Target, a DEAD/DEAH box helicase from Enterobacterales (possibly a single domain): MQRNLLKSSTDKIRKCQEEAVEKFFKFKKKNIRDKACLINLPTGAGKTGVISLISHLSKERNILIICHRRAVKEQLYREVSSRFFRVTLNDPDIKLKNTFKNINNLNEEGIYISTFQKLSMLSPEDLDETQSFFDLIIIDEGHSEPSPVWREIVRQSDAIKVVITATPYRNDLFELNVDLDDYFIFTFKQAISDKIITEPNFIQVNSMEKMLQEVQLFLEKMKI

Starting minibinder, 64 residues: GLTEEEKKQANETFMDFSARLLKMYLDALGKIPDSDKDKKEKLMKYFIKMLKRMKKVNQEVLNQ

Folding the sequences together gives this model.
């Protein structure tokens, strides 16, 4: 049924979005609660659509979406609550879960959107109570520094967890407890013609290719 | 300095290489037994250092 809905709307859903959603549902079938699913989608690849699809198509009734910035929260609310399905996908008859802008009152089933800052203000007891309400936690990683709350959520929550990020260049991503069998990483190089190179870009590419060669040698020395 | 298009290219390149670095890390991490925490930590610290080098190169490009 979820697969049928995606196929009926595939001309407006990007291939990378569809693949990311399929990877998440494969991960979810494994019922893993002590690791997260990682989905990396670069800026412009449609991360908000993936969040909308995952949150509404999942069987879980209580879903928390966590982001870093209030402006991102307002955009997520508009897309998740209605715009993605009813406007972008033009599906006015779809039955959508209730969507809420904050976690002040956890008395109805639905999708709640909050920030790491709001969650960081909770006492440890209130944080435990809040995250126990949710069956699925979707973490929308931005450019901001990582929150201690993120690490606590991944390690202590029994919810199914997914991290969706546009920013693979954060060093805290290497600290993630990710399911190593079910992660999805999409790069712009895989979707873009390879004919755009400037002199600064060429120097940058050459330097970073040499760094990847160094990484390969390091892995060989560690017999990995 | 760089034009806005050149800055966009530099950032897209950095994001692409950072994603490739993350993939190499996750693939390598999956080959290390869960019991070998020292090796996993050594791997993580090395990859953090490499990401910092990529960030420095990107900042140098952006600041031309």
């Amino acid at each position: 049924m979820q697969r049928n809905l995606l196929k009926s709307s595939t001309d407006k859903i990007r291939k990378c979005q569809e693949e990311a959603v399929e990877k998440f549902f494969k991960f979810k079938k494994k019922n893993i609660r002590d690791k997260a699913c990682l989905i990396n989608l670069p800026t412009g690849a449609g991360k908000t659509g993936v969040i909308s699809l995952i949150s509404h198509l999942s069987k879980e009734r209580n879903i928390l979406i966590i982001c870093h910035r209030r402006a991102v929260k307002e955009q997520l609310y508009r897309e998740v609550s209605s715009r993605f399905f009813r406007v972008t996908l033009n599906d006015p008859d779809i039955k959508l879960k209730n969507t809420f802008k904050n976690i002040n009152n956890l008395n109805e089933e639905g999708i709640y959107i909050s920030t790491f800052q709001k969650l960081s203000m909770l006492s440890p007891e209130d944080l435990d109570e809040t995250q126990s309400f949710f069956d699925l936690i979707i973490i929308d990683e931005g450019h901001s520094e990582p929150s201690p709350v993120w690490r606590e959520i991944v390690r202590q929550s029994d919810a199914i967890k997914v991290v969706i990020t546009a920013t693979p260049y954060r060093n805290d991503l290497f600290e993630l407890n990710v399911d190593l069998d079910d992660y999805f990483i999409f790069t712009f190089k895989q979707a873009i013609s390879d004919k755009i190179i400037t002199e600064p870009n060429f120097i940058q590419v050459n330097s970073m290719e040499k760094m990847l060669q160094e990484v390969q040698l390091f892995l060989e020395k560690m017999k990995i | 300095g760089l034009t806005e298009e050149e800055k966009k290219q530099a950032n897209e390149t950095f994001m692409d290489f950072s994603a490739r670095l993350l993939k190499m890390y996750l693939d390598a991490l999956g080959k290390i037994p869960d019991s070998d925490k020292d090796k996993k930590e050594k791997l993580m610290k090395y990859f953090i250092k490499m990401l910092k080098r990529m960030k420095k190169v990107n900042q140098e490009v952006l600041n031309q």

The site combines a loop-rich region, including target Pro42, Pro168, Tyr169 and Phe174, with a largely hydrophobic helical face running from Gln204 to Met222. The binder lays two helices across both. All structures and binding effects here are computed predictions, and experiments might show otherwise. Each variant is made from, and compared with, the best design so far, called the parent.

## Ala28Phe

Ala28Phe sharply decreases predicted affinity and is dropped. In helix 1, alanine touches target Leu219, and phenylalanine also reaches Ile224. However, binder Phe14, Met15 and Ser18 all lose target Tyr169, suggesting that bulk here disturbs the seating farther along the helix.

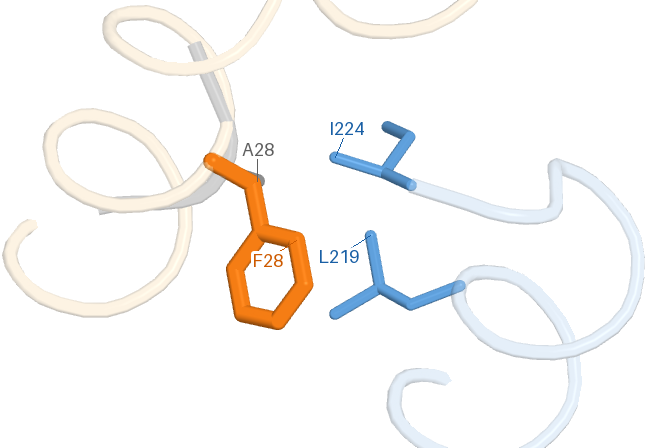
Ala28Phe beside target Leu219 and Ile224, with the old side chain gray, the new one orange and target residues blue. The close-ups each come from a single predicted structure, whose polar contacts are dashed; some don't hold up in repeat predictions, and the text doesn't count them.

## Arg20Ile

Predicted affinity is lower with Arg20Ile, so the parent stays. Isoleucine preserves this helix 1 position's contact with target Leu212 and removes a like charge near Lys189, but gives up the salt bridge to Glu209. That loss may outweigh the relief from repulsion. The pose also shifts, costing contacts with target Tyr169.

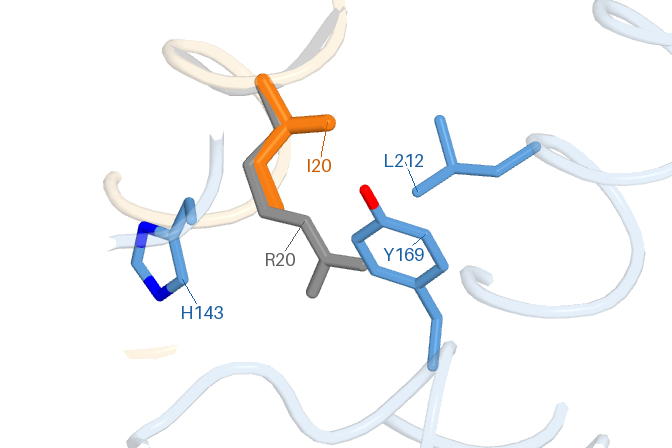
Arg20Ile with target His143, Tyr169 and Leu212.

## Met15Asn/Phe47Met

Met15Asn/Phe47Met lowers predicted affinity and is not kept. In helix 1, Met15 lies against target Pro42 and Tyr169, whereas asparagine finds no stable partner. In helix 2, Phe47 touches target Phe174, Val215 and Leu219, while methionine retains only Val215. Both mutations thin the packing, so either could be responsible.

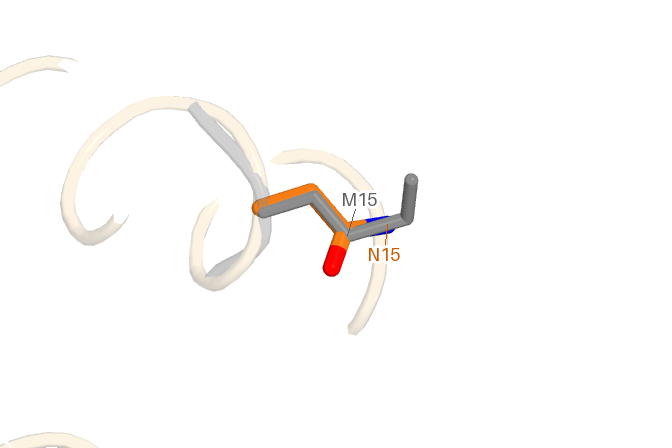
Met15Asn, with no target residue near enough to show.

## Phe47Pro

With Phe47Pro, predicted affinity is much lower, and the parent stands. The ring bridging target Phe174, Val215 and Leu219 is gone, and the binder cannot be placed reliably. Proline lacks a backbone amide hydrogen, so it probably disrupts helix 2 as well.

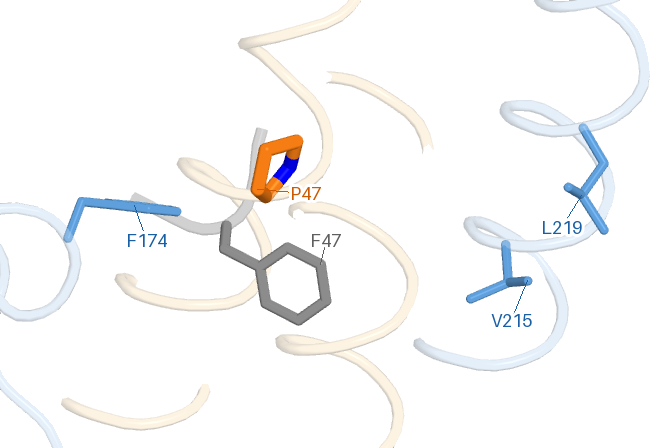
Phe47Pro with target Phe174, Val215 and Leu219.

## Gly30Trp/Met50Tyr

Gly30Trp/Met50Tyr brings a large decrease in predicted affinity and is discarded. Gly30 in helix 1 grazes target Leu180, and tryptophan makes no lasting contact. In helix 2, Tyr50 keeps methionine's contacts with target Met211 and Val215 and adds a hydrogen bond to Glu214. Yet the binder shifts and helix 1 loses target Tyr169, perhaps to accommodate one or both larger rings.

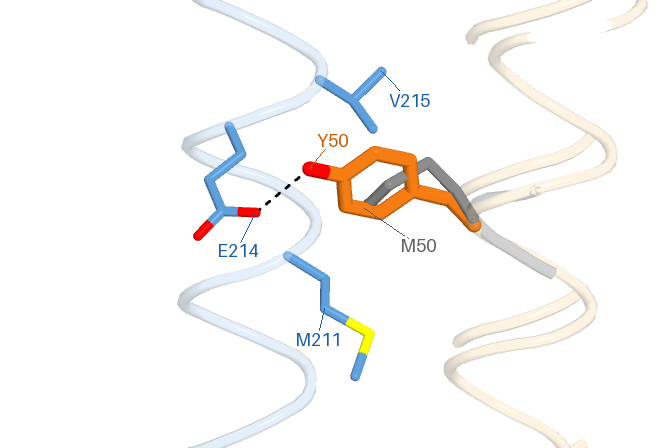
Met50Tyr beside target Met211, Glu214 and Val215.

## Leu22Phe/Gly30Ser

Predicted affinity is essentially unchanged by Leu22Phe/Gly30Ser, and neither helix 1 mutation is adopted. Phe22 keeps target Phe174 and Ile185 while trading Pro168 for Leu38 and Leu173. Ser30 settles against target Leu180, but binder Asp27 loses its hydrogen bond to target Tyr183. The gains and losses may cancel.

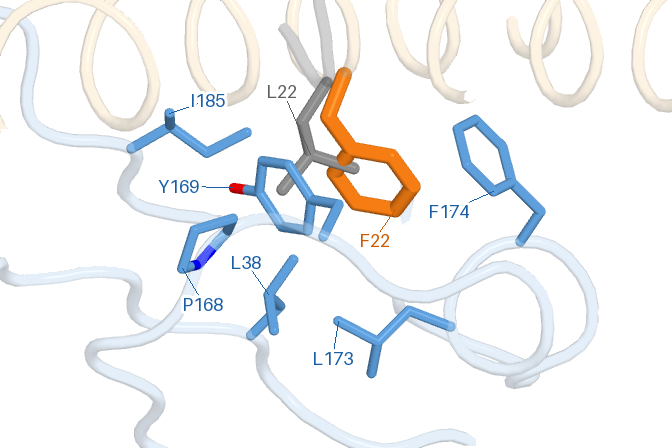
Leu22Phe among target Leu38, Pro168, Tyr169, Leu173, Phe174 and Ile185.

## Ala19Glu

Ala19Glu decreases predicted affinity and is set aside. Alanine in helix 1 rests on target Pro168, while glutamate holds no consistent contact. Binder Ser18 also loses target Tyr169. A long, charged side chain seems poorly suited to a spot occupied by a methyl group.

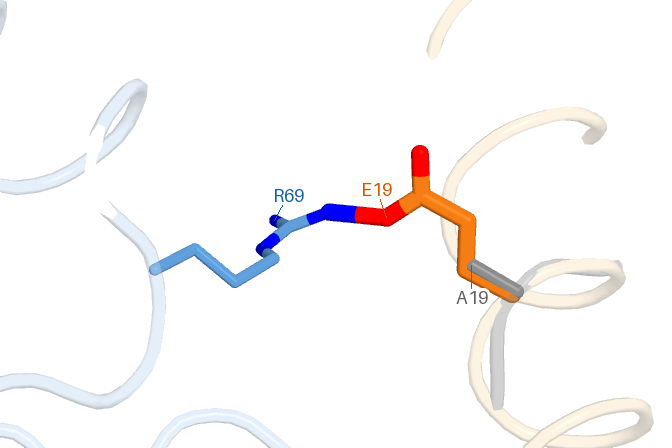
Ala19Glu near target Arg69.

## Met24Ile/Leu43Asp

Predicted affinity decreases steeply with Met24Ile/Leu43Asp, leaving the parent in place. Met24 in helix 1 contacts target Val215, and Leu43 in helix 2 lightly brushes target Phe218, Leu219, Met222 and Ile224. The variant has no dependable bound arrangement. A charge in these nonpolar surroundings is a plausible cause, but β-branched isoleucine could contribute too.

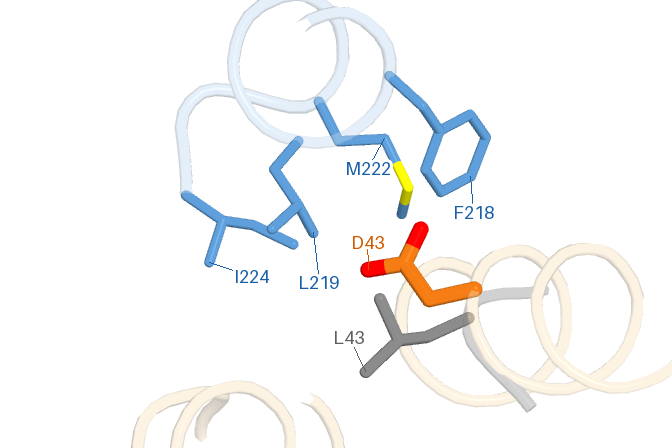
Leu43Asp overlaid on the parent's pose, with target Phe218, Leu219, Met222 and Ile224.

## Ala19Phe

Ala19Phe gives lower predicted affinity and is dropped. The ring meets target Arg69 instead of Pro168, and binder Phe14, Met15 and Ser18 lose target Tyr169. Since both glutamate and phenylalanine are disfavored here, size is the likely shared problem.

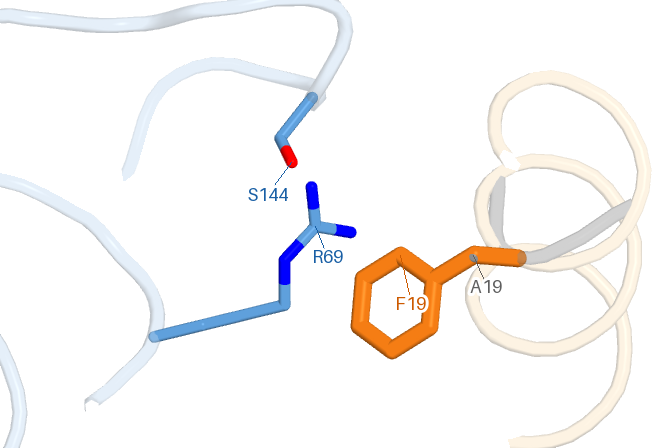
Ala19Phe with target Arg69 and Ser144.

## Tyr25Ala

Tyr25Ala lowers predicted affinity, so tyrosine stays. Alanine in helix 1 still touches target Phe174 but cannot reproduce tyrosine's hydrogen bond to that residue's backbone. Farther away, binder Gln9 and Thr13 lose hydrogen bonds to target Thr198 and Asn201. Tyrosine may therefore help position the whole helix.

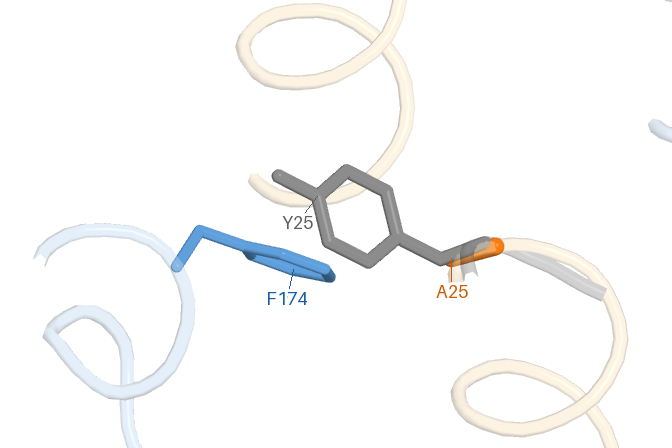
Tyr25Ala beside target Phe174.

## Leu2Val

Leu2Val increases predicted affinity and becomes the parent. Leucine in the N-terminal loop touches target Pro200, while valine has no persistent partner. Elsewhere, binder Met15 gains target Pro168, and binder Val57 gains target Gln204. Binder Arg20 no longer sits close to the like charge of target Lys189, though binder Asp27 loses its bond to target Tyr183. These scattered changes do not clearly explain the gain.

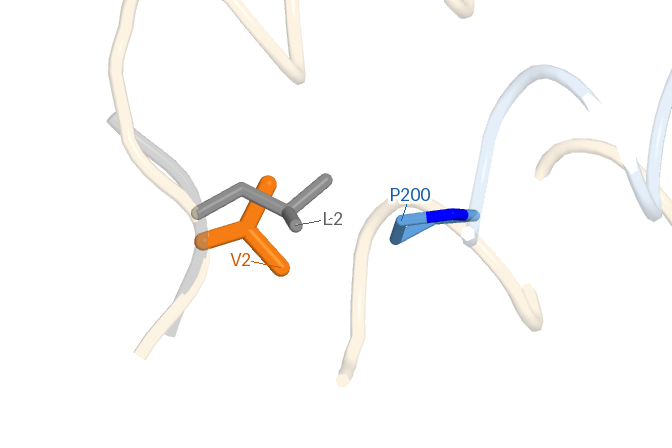
Leu2Val near target Pro200.

## Leu26Phe/Ile32Arg

Adding Leu26Phe/Ile32Arg decreases predicted affinity, and neither is kept. In helix 1, Phe26 retains target Leu180 and Tyr183 and adds Leu38, Val178 and Ile185. In the connecting loop, Arg32 gives up isoleucine's contact with target Ile224, while binder Lys39 loses target Ile224 and its hydrogen bond to the Met222 backbone. Loosening at this end may outweigh the added packing, although the ring could itself be too large.

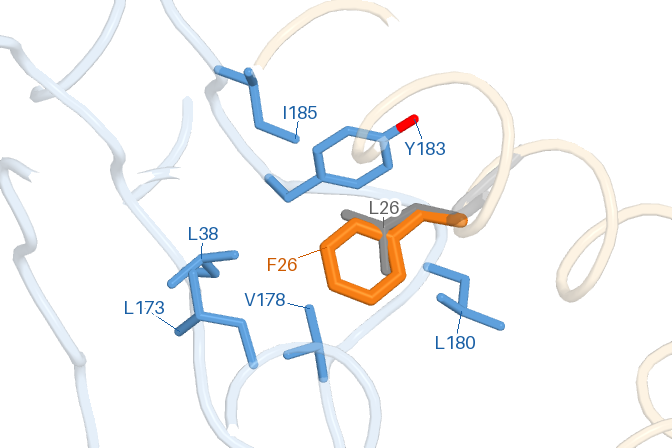
Leu26Phe among target Leu38, Leu173, Val178, Leu180, Tyr183 and Ile185.

## Met15Glu

Predicted affinity is higher with Met15Glu, which joins Leu2Val in the parent. Methionine lies against target Pro168 and Tyr169. Glutamate instead reaches target Pro42, Thr43 and Thr167, hydrogen bonding to both the backbone and side chain of Thr43. This loop offers donors that suit a carboxylate, which probably explains the gain. The asparagine tried earlier may be too short to reach them.

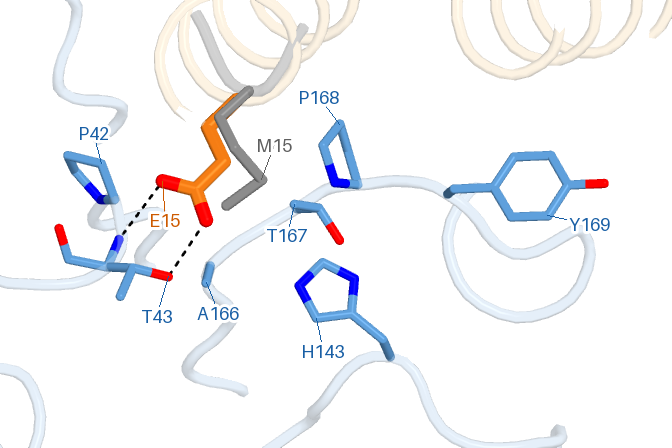
Met15Glu with nearby target residues including Pro42, Thr43, Thr167, Pro168 and Tyr169.

## Arg20Tyr

With Arg20Tyr, predicted affinity decreases, so arginine remains. Tyrosine maintains contact with target Thr187 and Leu212 but loses the salt bridge to Glu209. Binder Gln9 also loses hydrogen bonds to target Thr198 and Asn201. As with isoleucine, packing alone appears unable to replace a long, positively charged side chain.

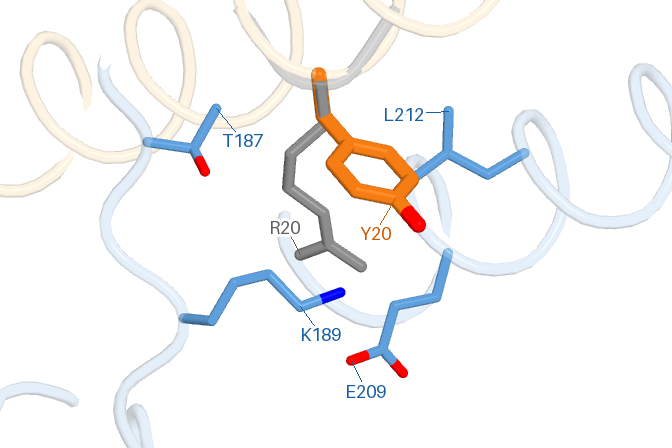
Arg20Tyr with target Thr187, Lys189, Glu209 and Leu212.

## Tyr46Phe/Asn58His

Tyr46Phe/Asn58His increases predicted affinity, and both helix 2 mutations are kept. Phe46 stays against target Val215 and Phe218, without tyrosine's hydrogen bond to the Glu214 backbone. His58 bonds to target Gln204, as asparagine does. These local contacts leave the gain unexplained, and neither mutation is tested alone. A subtle reseating may help, since binder Glu6 now touches target Pro200 and binder Gln9 forms new hydrogen bonds to target Asn201 and the Ile196 backbone.

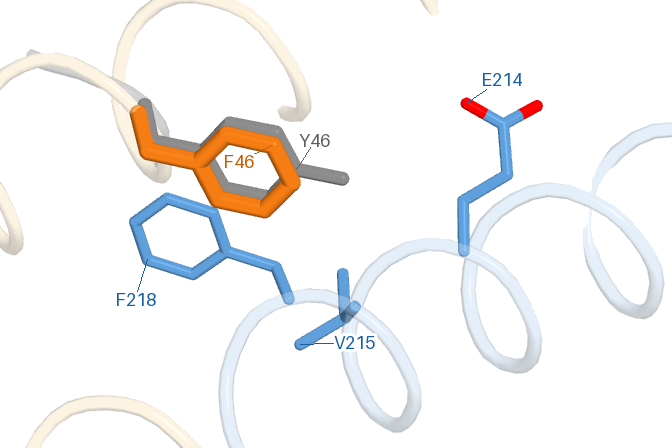
Tyr46Phe beside target Glu214, Val215 and Phe218.

## Final design

The best design carries Leu2Val/Met15Glu/Tyr46Phe/Asn58His, and its predicted affinity is much higher than that of the start, with a confidently modelled interface.

Final sequence: GVTEEEKKQANETFEDFSARLLKMYLDALGKIPDSDKDKKEKLMKFFIKMLKRMKKVHQEVLNQ

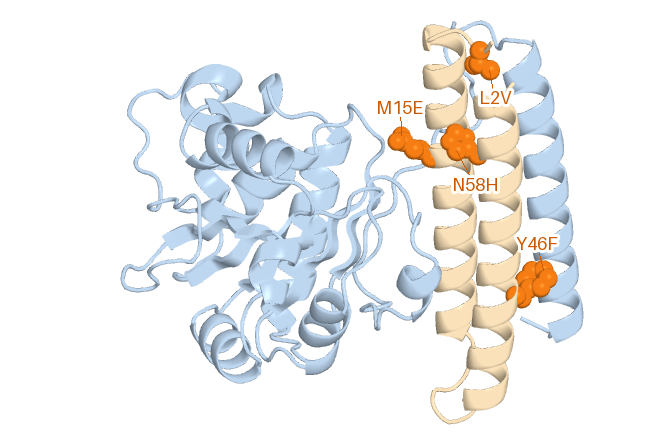
The final complex, with the target pale blue, the binder pale orange and the mutated side chains as orange spheres.

## What this target wants

The predictions favor a hydrophobic center with well-placed polar contacts around it. Binder Phe47 spans target Phe174, Val215 and Leu219, supported by nonpolar side chains at binder positions 22, 24, 26, 32, 46 and 50, though most of these are only mutated in pairs.

Single mutations favor glutamate at binder position 15 for target Thr43, tyrosine at 25 for the target Phe174 backbone, and a small residue at 19. Arginine is preferred at 20, although its salt bridge to target Glu209 is absent from the final model. Binder Val2 and the Phe46/His58 pair are also favored, for less clear reasons.

The predictions disfavor bulk at binder positions 19 and 28 and proline at 47. Paired mutations more tentatively argue against charge at 32 or 43 and large rings at 30 or 50. Extra local contact is a poor guide on its own, since several variants gain it while losing contacts elsewhere and end with lower predicted affinity.